# Side-chain changes in a nanobody designed against RepC

The starting design is a 122-residue nanobody (VHH) set against a mostly helical surface of the replication initiation protein RepC from Erythrobacter donghaensis. All structures and binding effects here are computed predictions, not laboratory measurements.

Target sequence, possibly a single domain of RepC: MTRKEAHLLFTSGREFIPATDDHQDWIIAACDIGKKLNINPRLMAKGFETLGIEQMLWGLHIVQWRVTEGMIDKNAGAYFNGMLRKAQTNELDLDRTIWGIRTEMGLRN

Starting nanobody: QVQLVESGGGLVQAGGSLRLSCAASGRGFKIRAMGWFRQAPGKERDIVAAITWTMDYAYYADSVKGRFTISRDNAKNTVYLQMNSLKPEDTAVYYCNARSTRPGSTVLEKSWGQGTQVTVSS

A model of the two together, with the target as the first chain:
């Protein structure tokens, strides 16, 4: 996932797409999303540790987008924690999740 | 533009400690994050630790976790790096970095300090 692709996909979260590929900008963007979604700081720390900077940012963008589109019945933290559990068991596939989002957007056009 | 002034570098024996400080100054800015990067001779400048102003969260590179602690003083726009259990491989020029915005802008501006040498002898 590139920043350009994210800009096209995450239309409700464009303010959180970092302007550069500098990792500090990516950390800032991830923390801004976490604050907006009221994700527990301990869970944020676990997220960075589990996913690394890049997957942390895109994972949070997926959560932010799904919340904004009204697709999540449970709170953002619970959804994000489920994502981390999948990562810890090697069951997380963000590319497959992004493909599913693209399909959902196509059905809405 | 934000001006960054670093202090606290020097020569220390392995196992020793140093504390780095970096103060941000200037007009019309809002700090979003500050951090420390380091560059050893012949290597790329790498992130060491970063702290955000929007969330009480500190990031650490794996190589320094448990040994280094980043902290901030929001009133002074100052960041600190407490470096404990120093190793020869920690020898580098340490750069303070800040990401900031001007009033009415969402664009993150990047500022660097001049760097401070940390040398860890065996």
């Amino acid at each position: 996932m590139t920043r350009k692709e994210a800009h096209l996909l995450f239309t409700s979260g464009r303010e959180f797409i970092p302007a550069t590929d500098d990792h500090q900008d990516w950390i800032i963007a991830a923390c801004d999303i976490g604050k907006k979604l009221n994700i527990n700081p301990r869970l944020m720390a676990k997220g960075f540790e589990t996913l690394g900077i890049e997957q942390m940012l895109w994972g949070l963008h997926i959560v932010q987008w799904r919340v904004t589109e009204g697709m999540i019945d449970k709170n953002a933290g619970a959804y994000f924690n489920g994502m981390l559990r999948k990562a810890q068991t090697n069951e997380l596939d963000l590319d497959r999740t992004i493909w599913g989002i693209r399909t959902e957007m196509g059905l809405r056009n | 533009q934000v001006q960054l002034v670093e202090s606290g570098g020097g020569l220390v024996q392995a196992g020793g400690s140093l504390r780095l400080s970096c103060a941000a100054s200037g007009r019309g800015f809002k700090i979003r994050a500050m951090g420390w990067f380091r560059q050893a001779p012949g290597k790329e400048r790498d992130i060491v630790a970063a702290i955000t102003w929007t969330m009480d969260y500190a990031y650490y590179a794996d190589s320094v976790k448990g040994r280094f602690t980043i902290s901030r003083d929001n009133a002074k726009n100052t960041v600190y790096l407490q470096m404990n259990s120093l190793k020869p491989e920690d020898t580098a020029v340490y750069y303070c970095n800040a990401r900031s915005t001007r009033p009415g802008s969402t664009v993150l501006e990047k500022s660097w300090g001049q760097g401070t040498q940390v040398t860890v002898s065996s």

Numbering runs sequentially along each chain, with no antibody scheme applied.

The binder's CDR2 covers a largely nonpolar patch, with Thr52, Met55 and Tyr57 gathered around target Cys31 and Tyr59 against target Ile27 and Ile53. Binder Ala33, Arg99 and Leu108 all meet target Ile28. Salt bridges join binder Arg32 to target Asp32, binder Arg99 to target Asp25, and binder Lys110 to target Asp22.

## Mutant 1: p.Leu108Val

Leu108, in CDR3, rests against target Ile28. Introducing p.Leu108Val decreases the binder's predicted affinity, so the starting design stays.

The mutant cannot be placed reliably on the target. Valine is shorter and branches closer to the backbone, so it may fail to reach the surface that leucine covers.

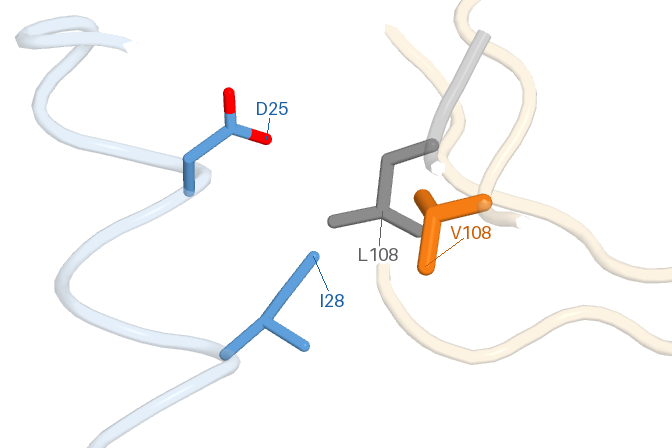
The p.Leu108Val change, with the old side chain in gray, the new one in orange, and target Asp25 and Ile28 in blue. Here and below, any dashes link polar atoms that lie close in one sampled model; some don't hold up in repeat predictions, and the text doesn't count them.

## Mutant 2: p.Arg32Lys + p.Tyr57Ile

Arg32 in CDR1 pairs with target Asp32, while Tyr57 in CDR2 lies against target Cys31, Ala45 and Phe48. The binder bearing both changes is predicted to engage the target more tightly than the starting design, and it becomes the best design so far.

Lys32 keeps the salt bridge and adds contact with target Ile28. Ile57 meets target Cys31, Pro41 and Phe48, and binder Met55 now reaches Pro41 too. A compact aliphatic group may suit this patch better than a phenol, but this comparison cannot divide the credit between the changes.

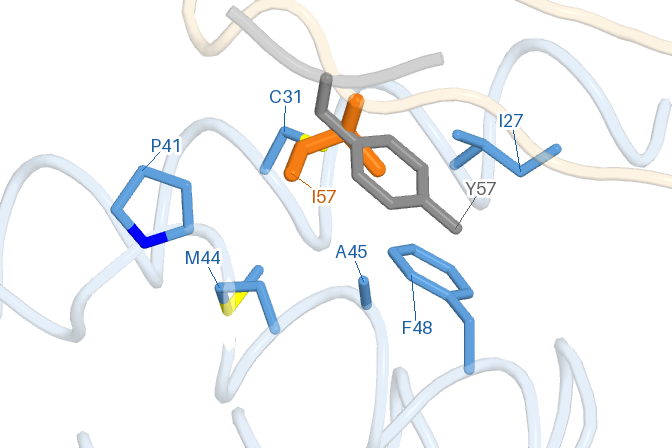
The p.Tyr57Ile change among target Ile27, Cys31, Pro41, Met44, Ala45 and Phe48.

## Mutant 3: p.Met55Ser + p.Tyr59Ile

In CDR2, Met55 spreads over target Cys31, Gly34, Lys35, Pro41 and Met44, and Tyr59 covers target Ile27 and Ile53. The predicted effect of the pair on binding is strongly detrimental, and neither change is kept.

No dependable complex emerges. Both replacements are smaller and serine is polar, so lost hydrophobic burial is a plausible cause, at either position or both.

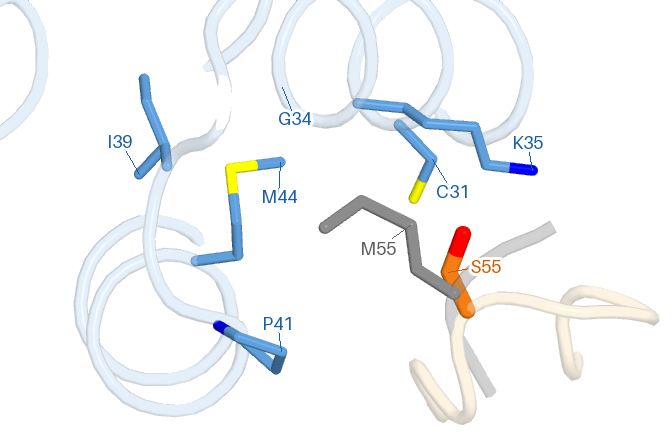
The p.Met55Ser change with target Cys31, Gly34, Lys35, Pro41 and Met44.

## Mutant 4: p.Met34Tyr

Binder Met34, in CDR1, only grazes target Gln24. Introducing tyrosine lowers the computed affinity, so methionine stays.

The binding geometry is uncertain, and contacts do not explain the loss. This position usually points into a nanobody's core, where a bulky ring could disturb the support for CDR1.

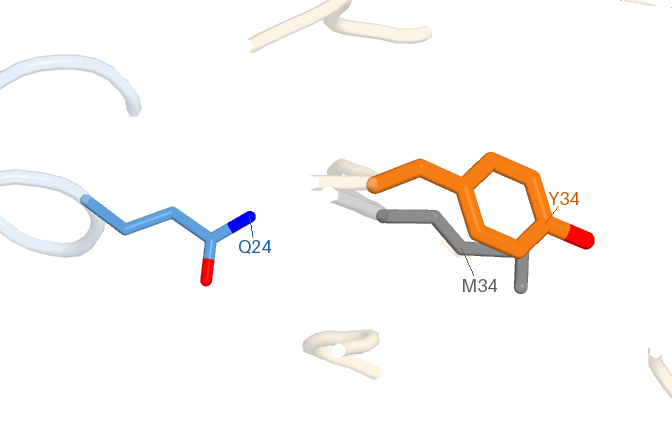
The p.Met34Tyr change with target Gln24.

## Mutant 5: p.Arg99Trp

Arg99 in CDR3 lies along target Gln24 and Ile28 and forms a salt bridge with target Asp25. With tryptophan here, the binder is expected to hold the target far less tightly than the best design so far, and the change is dropped.

There is no trustworthy bound structure to inspect. Arginine offers a flexible stem for packing and a positive tip for an acidic neighbor. Tryptophan gives up the charge, and its rigid rings may also fit poorly.

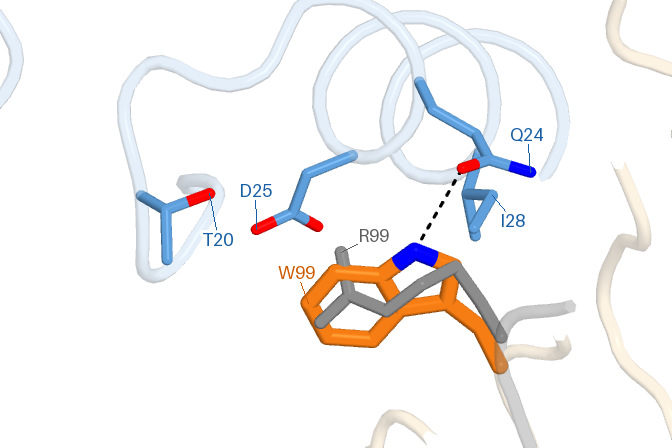
The p.Arg99Trp change with target Thr20, Gln24, Asp25 and Ile28.

## Mutant 6: p.Met55Phe

Binder Met55 touches target Cys31, Gly34 and Lys35 on one helix and Pro41 and Met44 on the next. The modelled effect of p.Met55Phe on binding is strongly favorable, and it joins Lys32 and Ile57 in the best design so far.

Phe55 touches the same target residues, which suggests a better fit to the same site. A flat ring can cover more nonpolar surface than methionine and has less flexibility to lose on binding. Elsewhere, binder Ile57 gains contact with target Ile27, while binder Lys30 comes near target Lys35, a possible repulsion.

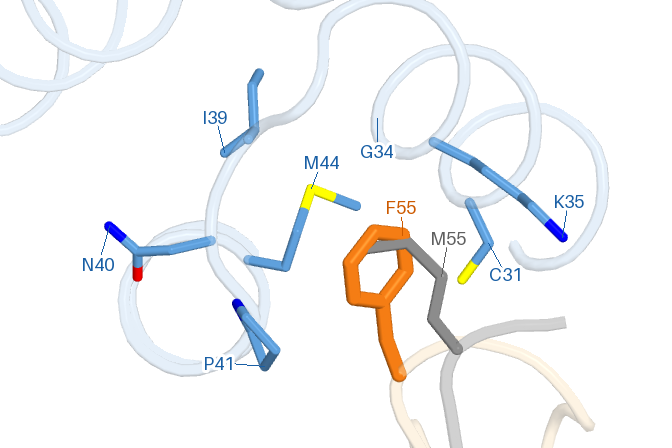
The p.Met55Phe change with target Cys31, Gly34, Lys35, Pro41 and Met44.

## Mutant 7: p.Phe55Ala + p.Ile57Phe

Phe55 occupies the site between target Cys31 and Pro41, and Ile57 now contacts target Ile27, Cys31, Ala45 and Phe48. Introducing these changes together sharply decreases predicted affinity, so both are discarded.

The new contacts cannot be assigned with confidence. Alanine probably leaves the site at 55 underfilled, and a ring at 57 either fails to compensate or adds crowding of its own.

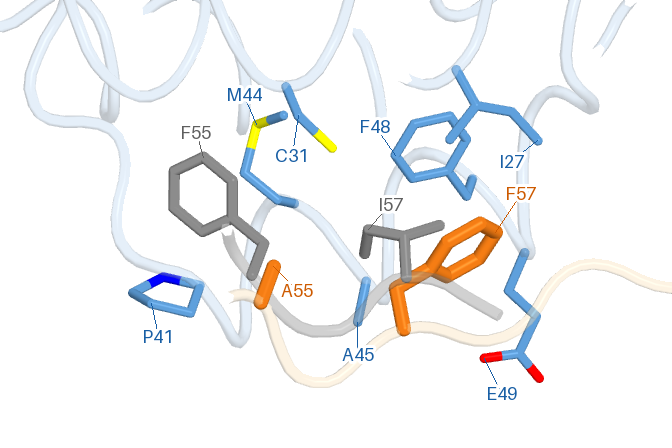
The p.Phe55Ala + p.Ile57Phe changes with target Ile27, Cys31, Pro41, Met44, Ala45 and Phe48.

## Mutant 8: p.Phe55His

Histidine replaces the phenyl ring that lies on target Cys31, Gly34, Lys35, Pro41 and Met44. This binder is predicted to engage the target much less tightly than the best design so far, which keeps Phe55.

Its position on the target is unresolved. Histidine is aromatic but smaller and more polar, and its nitrogens are costly to bury without hydrogen-bond partners. Being flat is apparently not enough here.

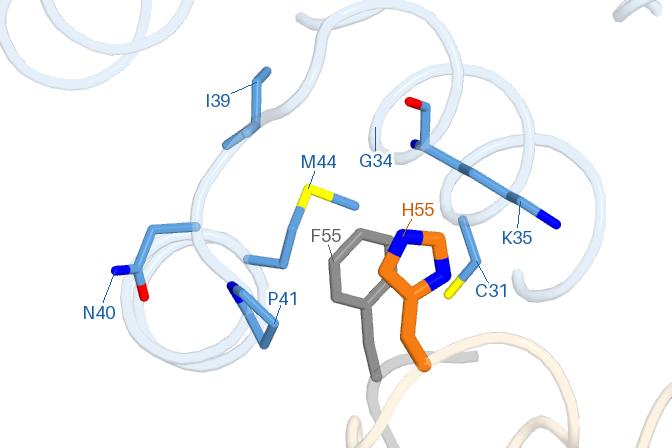
The p.Phe55His change with target Cys31, Gly34, Lys35, Pro41 and Met44.

## Mutant 9: p.Phe55Ser

The same ring, seated against target Cys31, Pro41 and their neighbors, now gives way to serine. The computed effect on binding is severely detrimental, and Phe55 stays.

No reliable arrangement is found. A small hydroxyl side chain would leave the nonpolar patch uncovered, which suggests that serine also contributes to the loss in mutant 3.

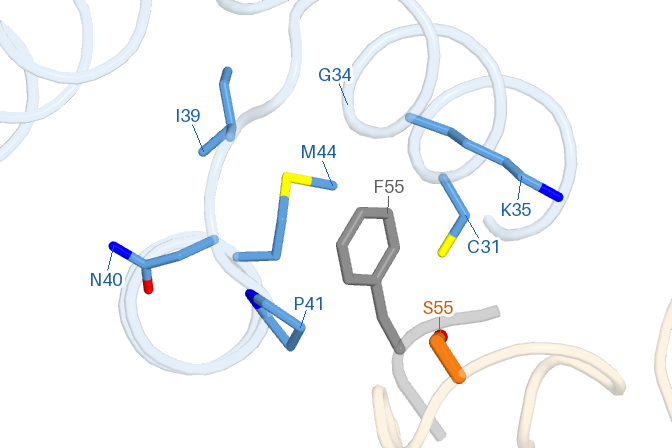
The p.Phe55Ser change with target Cys31, Gly34, Lys35, Pro41 and Met44.

## Mutant 10: p.Ile57Tyr + p.Leu108Phe

Ile57 sits on target Ile27, Cys31, Ala45 and Phe48, and Leu108 on target Asp25 and Ile28. Introducing aromatic residues at both positions greatly reduces predicted affinity, and neither is carried forward.

The complex is too uncertain to read contacts from. Either ring could be too bulky for a space that an aliphatic side chain fills, and the pair does not show which matters more.

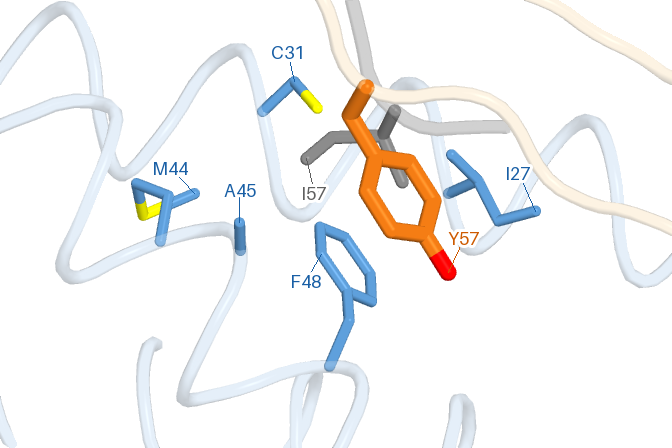
The p.Ile57Tyr change with target Ile27, Cys31, Met44, Ala45 and Phe48.

## Mutant 11: p.Lys32Tyr + p.Ile57Tyr

Binder Lys32 leans on target Ile28 and pairs with target Asp32, while Ile57 covers the patch around target Phe48. The binder bearing both tyrosines is expected to bind far more weakly than the best design so far, and it is set aside.

Again the placement is unreliable. Tyr32 cannot form a salt bridge, but with position 57 changing too, the loss cannot be pinned on the missing charge.

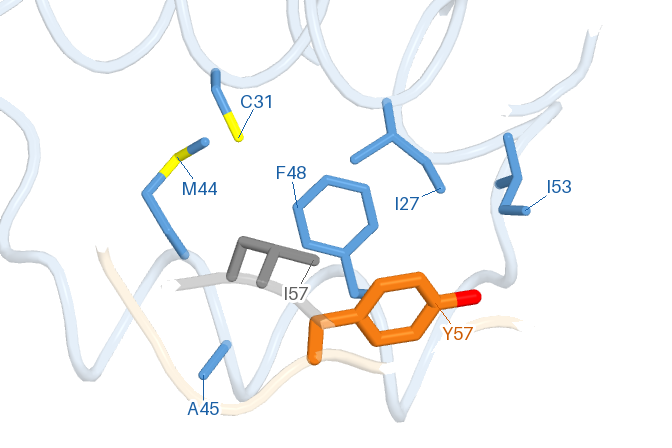
The p.Ile57Tyr change with target Ile27, Cys31, Ala45, Phe48 and Ile53.

## Mutant 12: p.Ile57Tyr

Here only Ile57, against target Ile27, Cys31, Ala45 and Phe48, returns to its starting identity. The predicted effect on binding is strongly detrimental, so isoleucine remains.

Although no credible bound structure results, this isolates position 57: tyrosine alone could account for the losses in mutants 10 and 11. The starting design does accommodate Tyr57 beside Met55, so part of the penalty may come from crowding next to the stiffer Phe55.

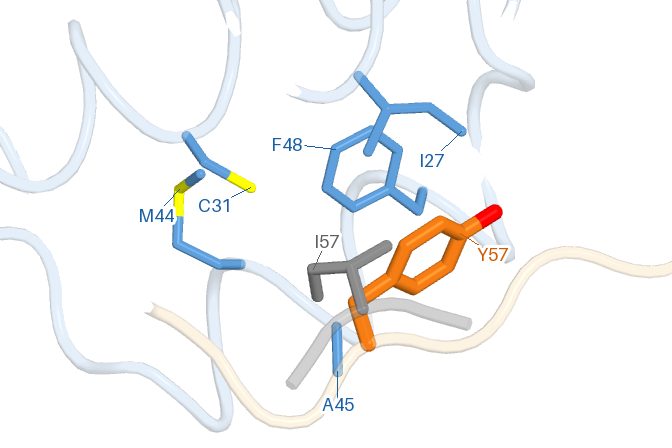
The p.Ile57Tyr change with target Ile27, Cys31, Met44, Ala45 and Phe48.

## Mutant 13: p.Ala33Gly

Ala33, in CDR1, sits against target Ile28. Introducing glycine increases predicted affinity, and Gly33 joins Lys32, Phe55 and Ile57 in the best design so far.

Gly33 hardly contacts Ile28, while binder Tyr59 gains contact with target Gln24. Removing the methyl group may let the surrounding residues settle better on the helix, or glycine may ease the backbone conformation. A residue that touches the target is not necessarily helping.

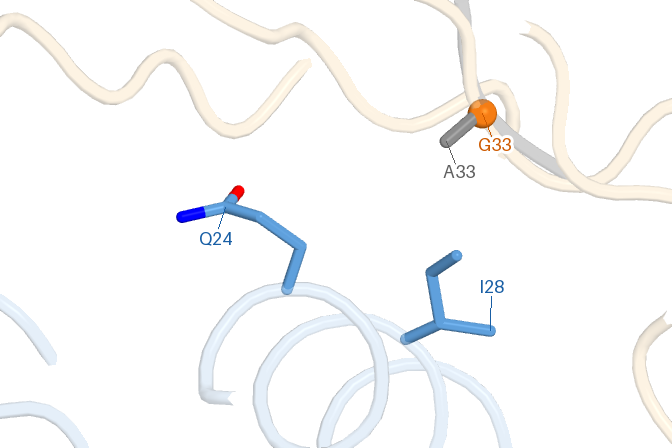
The p.Ala33Gly change with target Gln24 and Ile28.

## Mutant 14: p.Gly33Thr

Gly33 just brushes target Ile28. With threonine in its place, the binder is predicted to engage much less tightly than the best design so far, so glycine is retained.

Thr33 restores packing against Ile28, but binder Tyr59 loses target Gln24, binder Leu108 loses target Asp25, and the salt bridge from binder Lys110 to target Asp22 breaks. The branched side chain seems to act as a wedge, consistent with glycine also outperforming alanine.

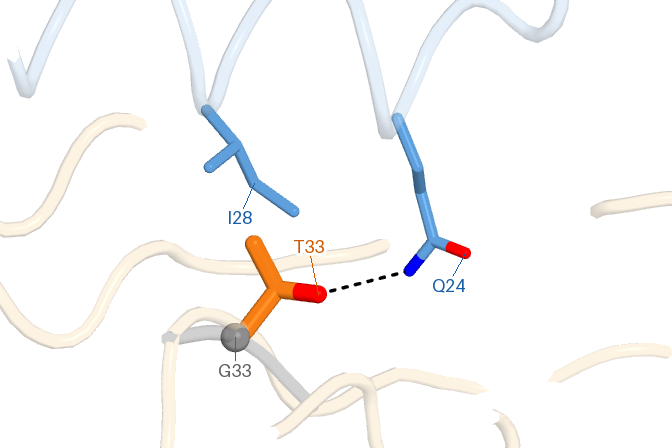
The p.Gly33Thr change with target Gln24 and Ile28.

## Mutant 15: p.Ala50Ile + p.Thr52Ile

In CDR2, Ala50 makes marginal contact with target Gln24, and Thr52 rests on target Cys31. The modelled effect of the two isoleucines on binding is highly detrimental, and both are rejected.

Ile50 now presses on target Gln24, Ile52 on target Ile27, Ile28 and Cys31, and binder Thr54 also reaches Cys31. However, binder Ile57 loses target Ile27 and Cys31, and framework Ile47 loses target Gln24. The added bulk, from either change or both, probably displaces neighbors that already fit well.

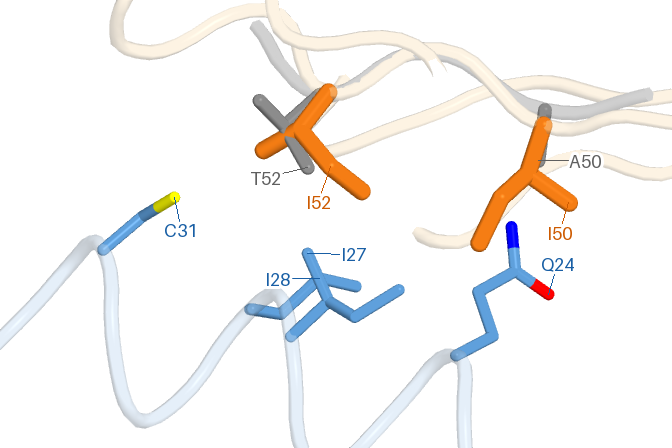
The p.Ala50Ile + p.Thr52Ile changes with target Gln24, Ile27, Ile28 and Cys31.

## Mutant 16: p.Phe55Pro + p.Leu108Ile

Phe55 covers target Cys31, Gly34, Lys35, Pro41 and Met44, and Leu108 meets target Asp25 and Ile28. Introducing this pair causes a large drop in predicted affinity, and neither change is adopted.

Pro55 keeps only target Cys31 and Pro41, and Ile108 scarcely reaches leucine's partners. Binder Thr52 gains target Ile28 and binder Arg99 hydrogen-bonds to target Gln24, while framework Ile47 loses Gln24. Thinner packing at the changed sites is the likely cause, and proline may also distort CDR2, but the two contributions cannot be separated.

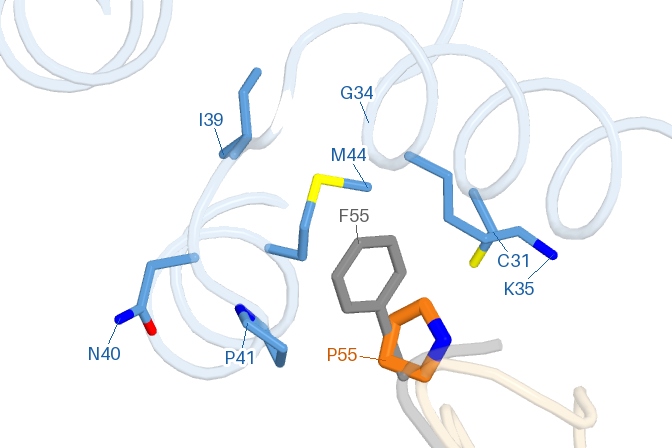
The p.Phe55Pro change with target Cys31, Gly34, Lys35, Pro41 and Met44.

## The best design overall

The best design is mutant 13, carrying p.Arg32Lys + p.Ala33Gly + p.Met55Phe + p.Tyr57Ile. It is predicted to bind far better than the starting nanobody, and its interface is modelled with confidence.

Final sequence: QVQLVESGGGLVQAGGSLRLSCAASGRGFKIKGMGWFRQAPGKERDIVAAITWTFDIAYYADSVKGRFTISRDNAKNTVYLQMNSLKPEDTAVYYCNARSTRPGSTVLEKSWGQGTQVTVSS

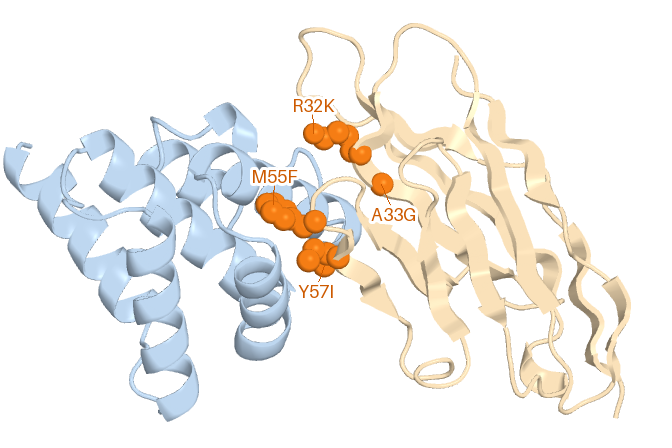
The whole final complex, with the target in pale blue, the binder in pale orange, and side chains that differ from the start as orange spheres.

## What this target wants from a binder

The predictions favor well-fitted hydrophobic side chains on the patch around target Cys31, Pro41, Met44 and Phe48. Binder position 55 does best with a large nonpolar ring: phenylalanine far outperforms methionine, histidine and serine. Beside it, position 57 favors compact isoleucine over tyrosine, and Tyr59 extends the contact to target Gln24, Ile27 and Ile53.

Along the acidic stretch, the favored design presents positive charges: Lys32 to target Asp32, Arg99 to target Asp22 and Asp25, and Lys110 to target Asp22. Of these, only Arg99 is tested alone, and only against tryptophan.

Around target Ile28, the predictions favor glycine at binder position 33 and the reach of leucine at 108. They argue against small or polar residues at 55, tyrosine at 34, and extra bulk at 33 or at 50 and 52 together, where new contacts come at the expense of existing ones.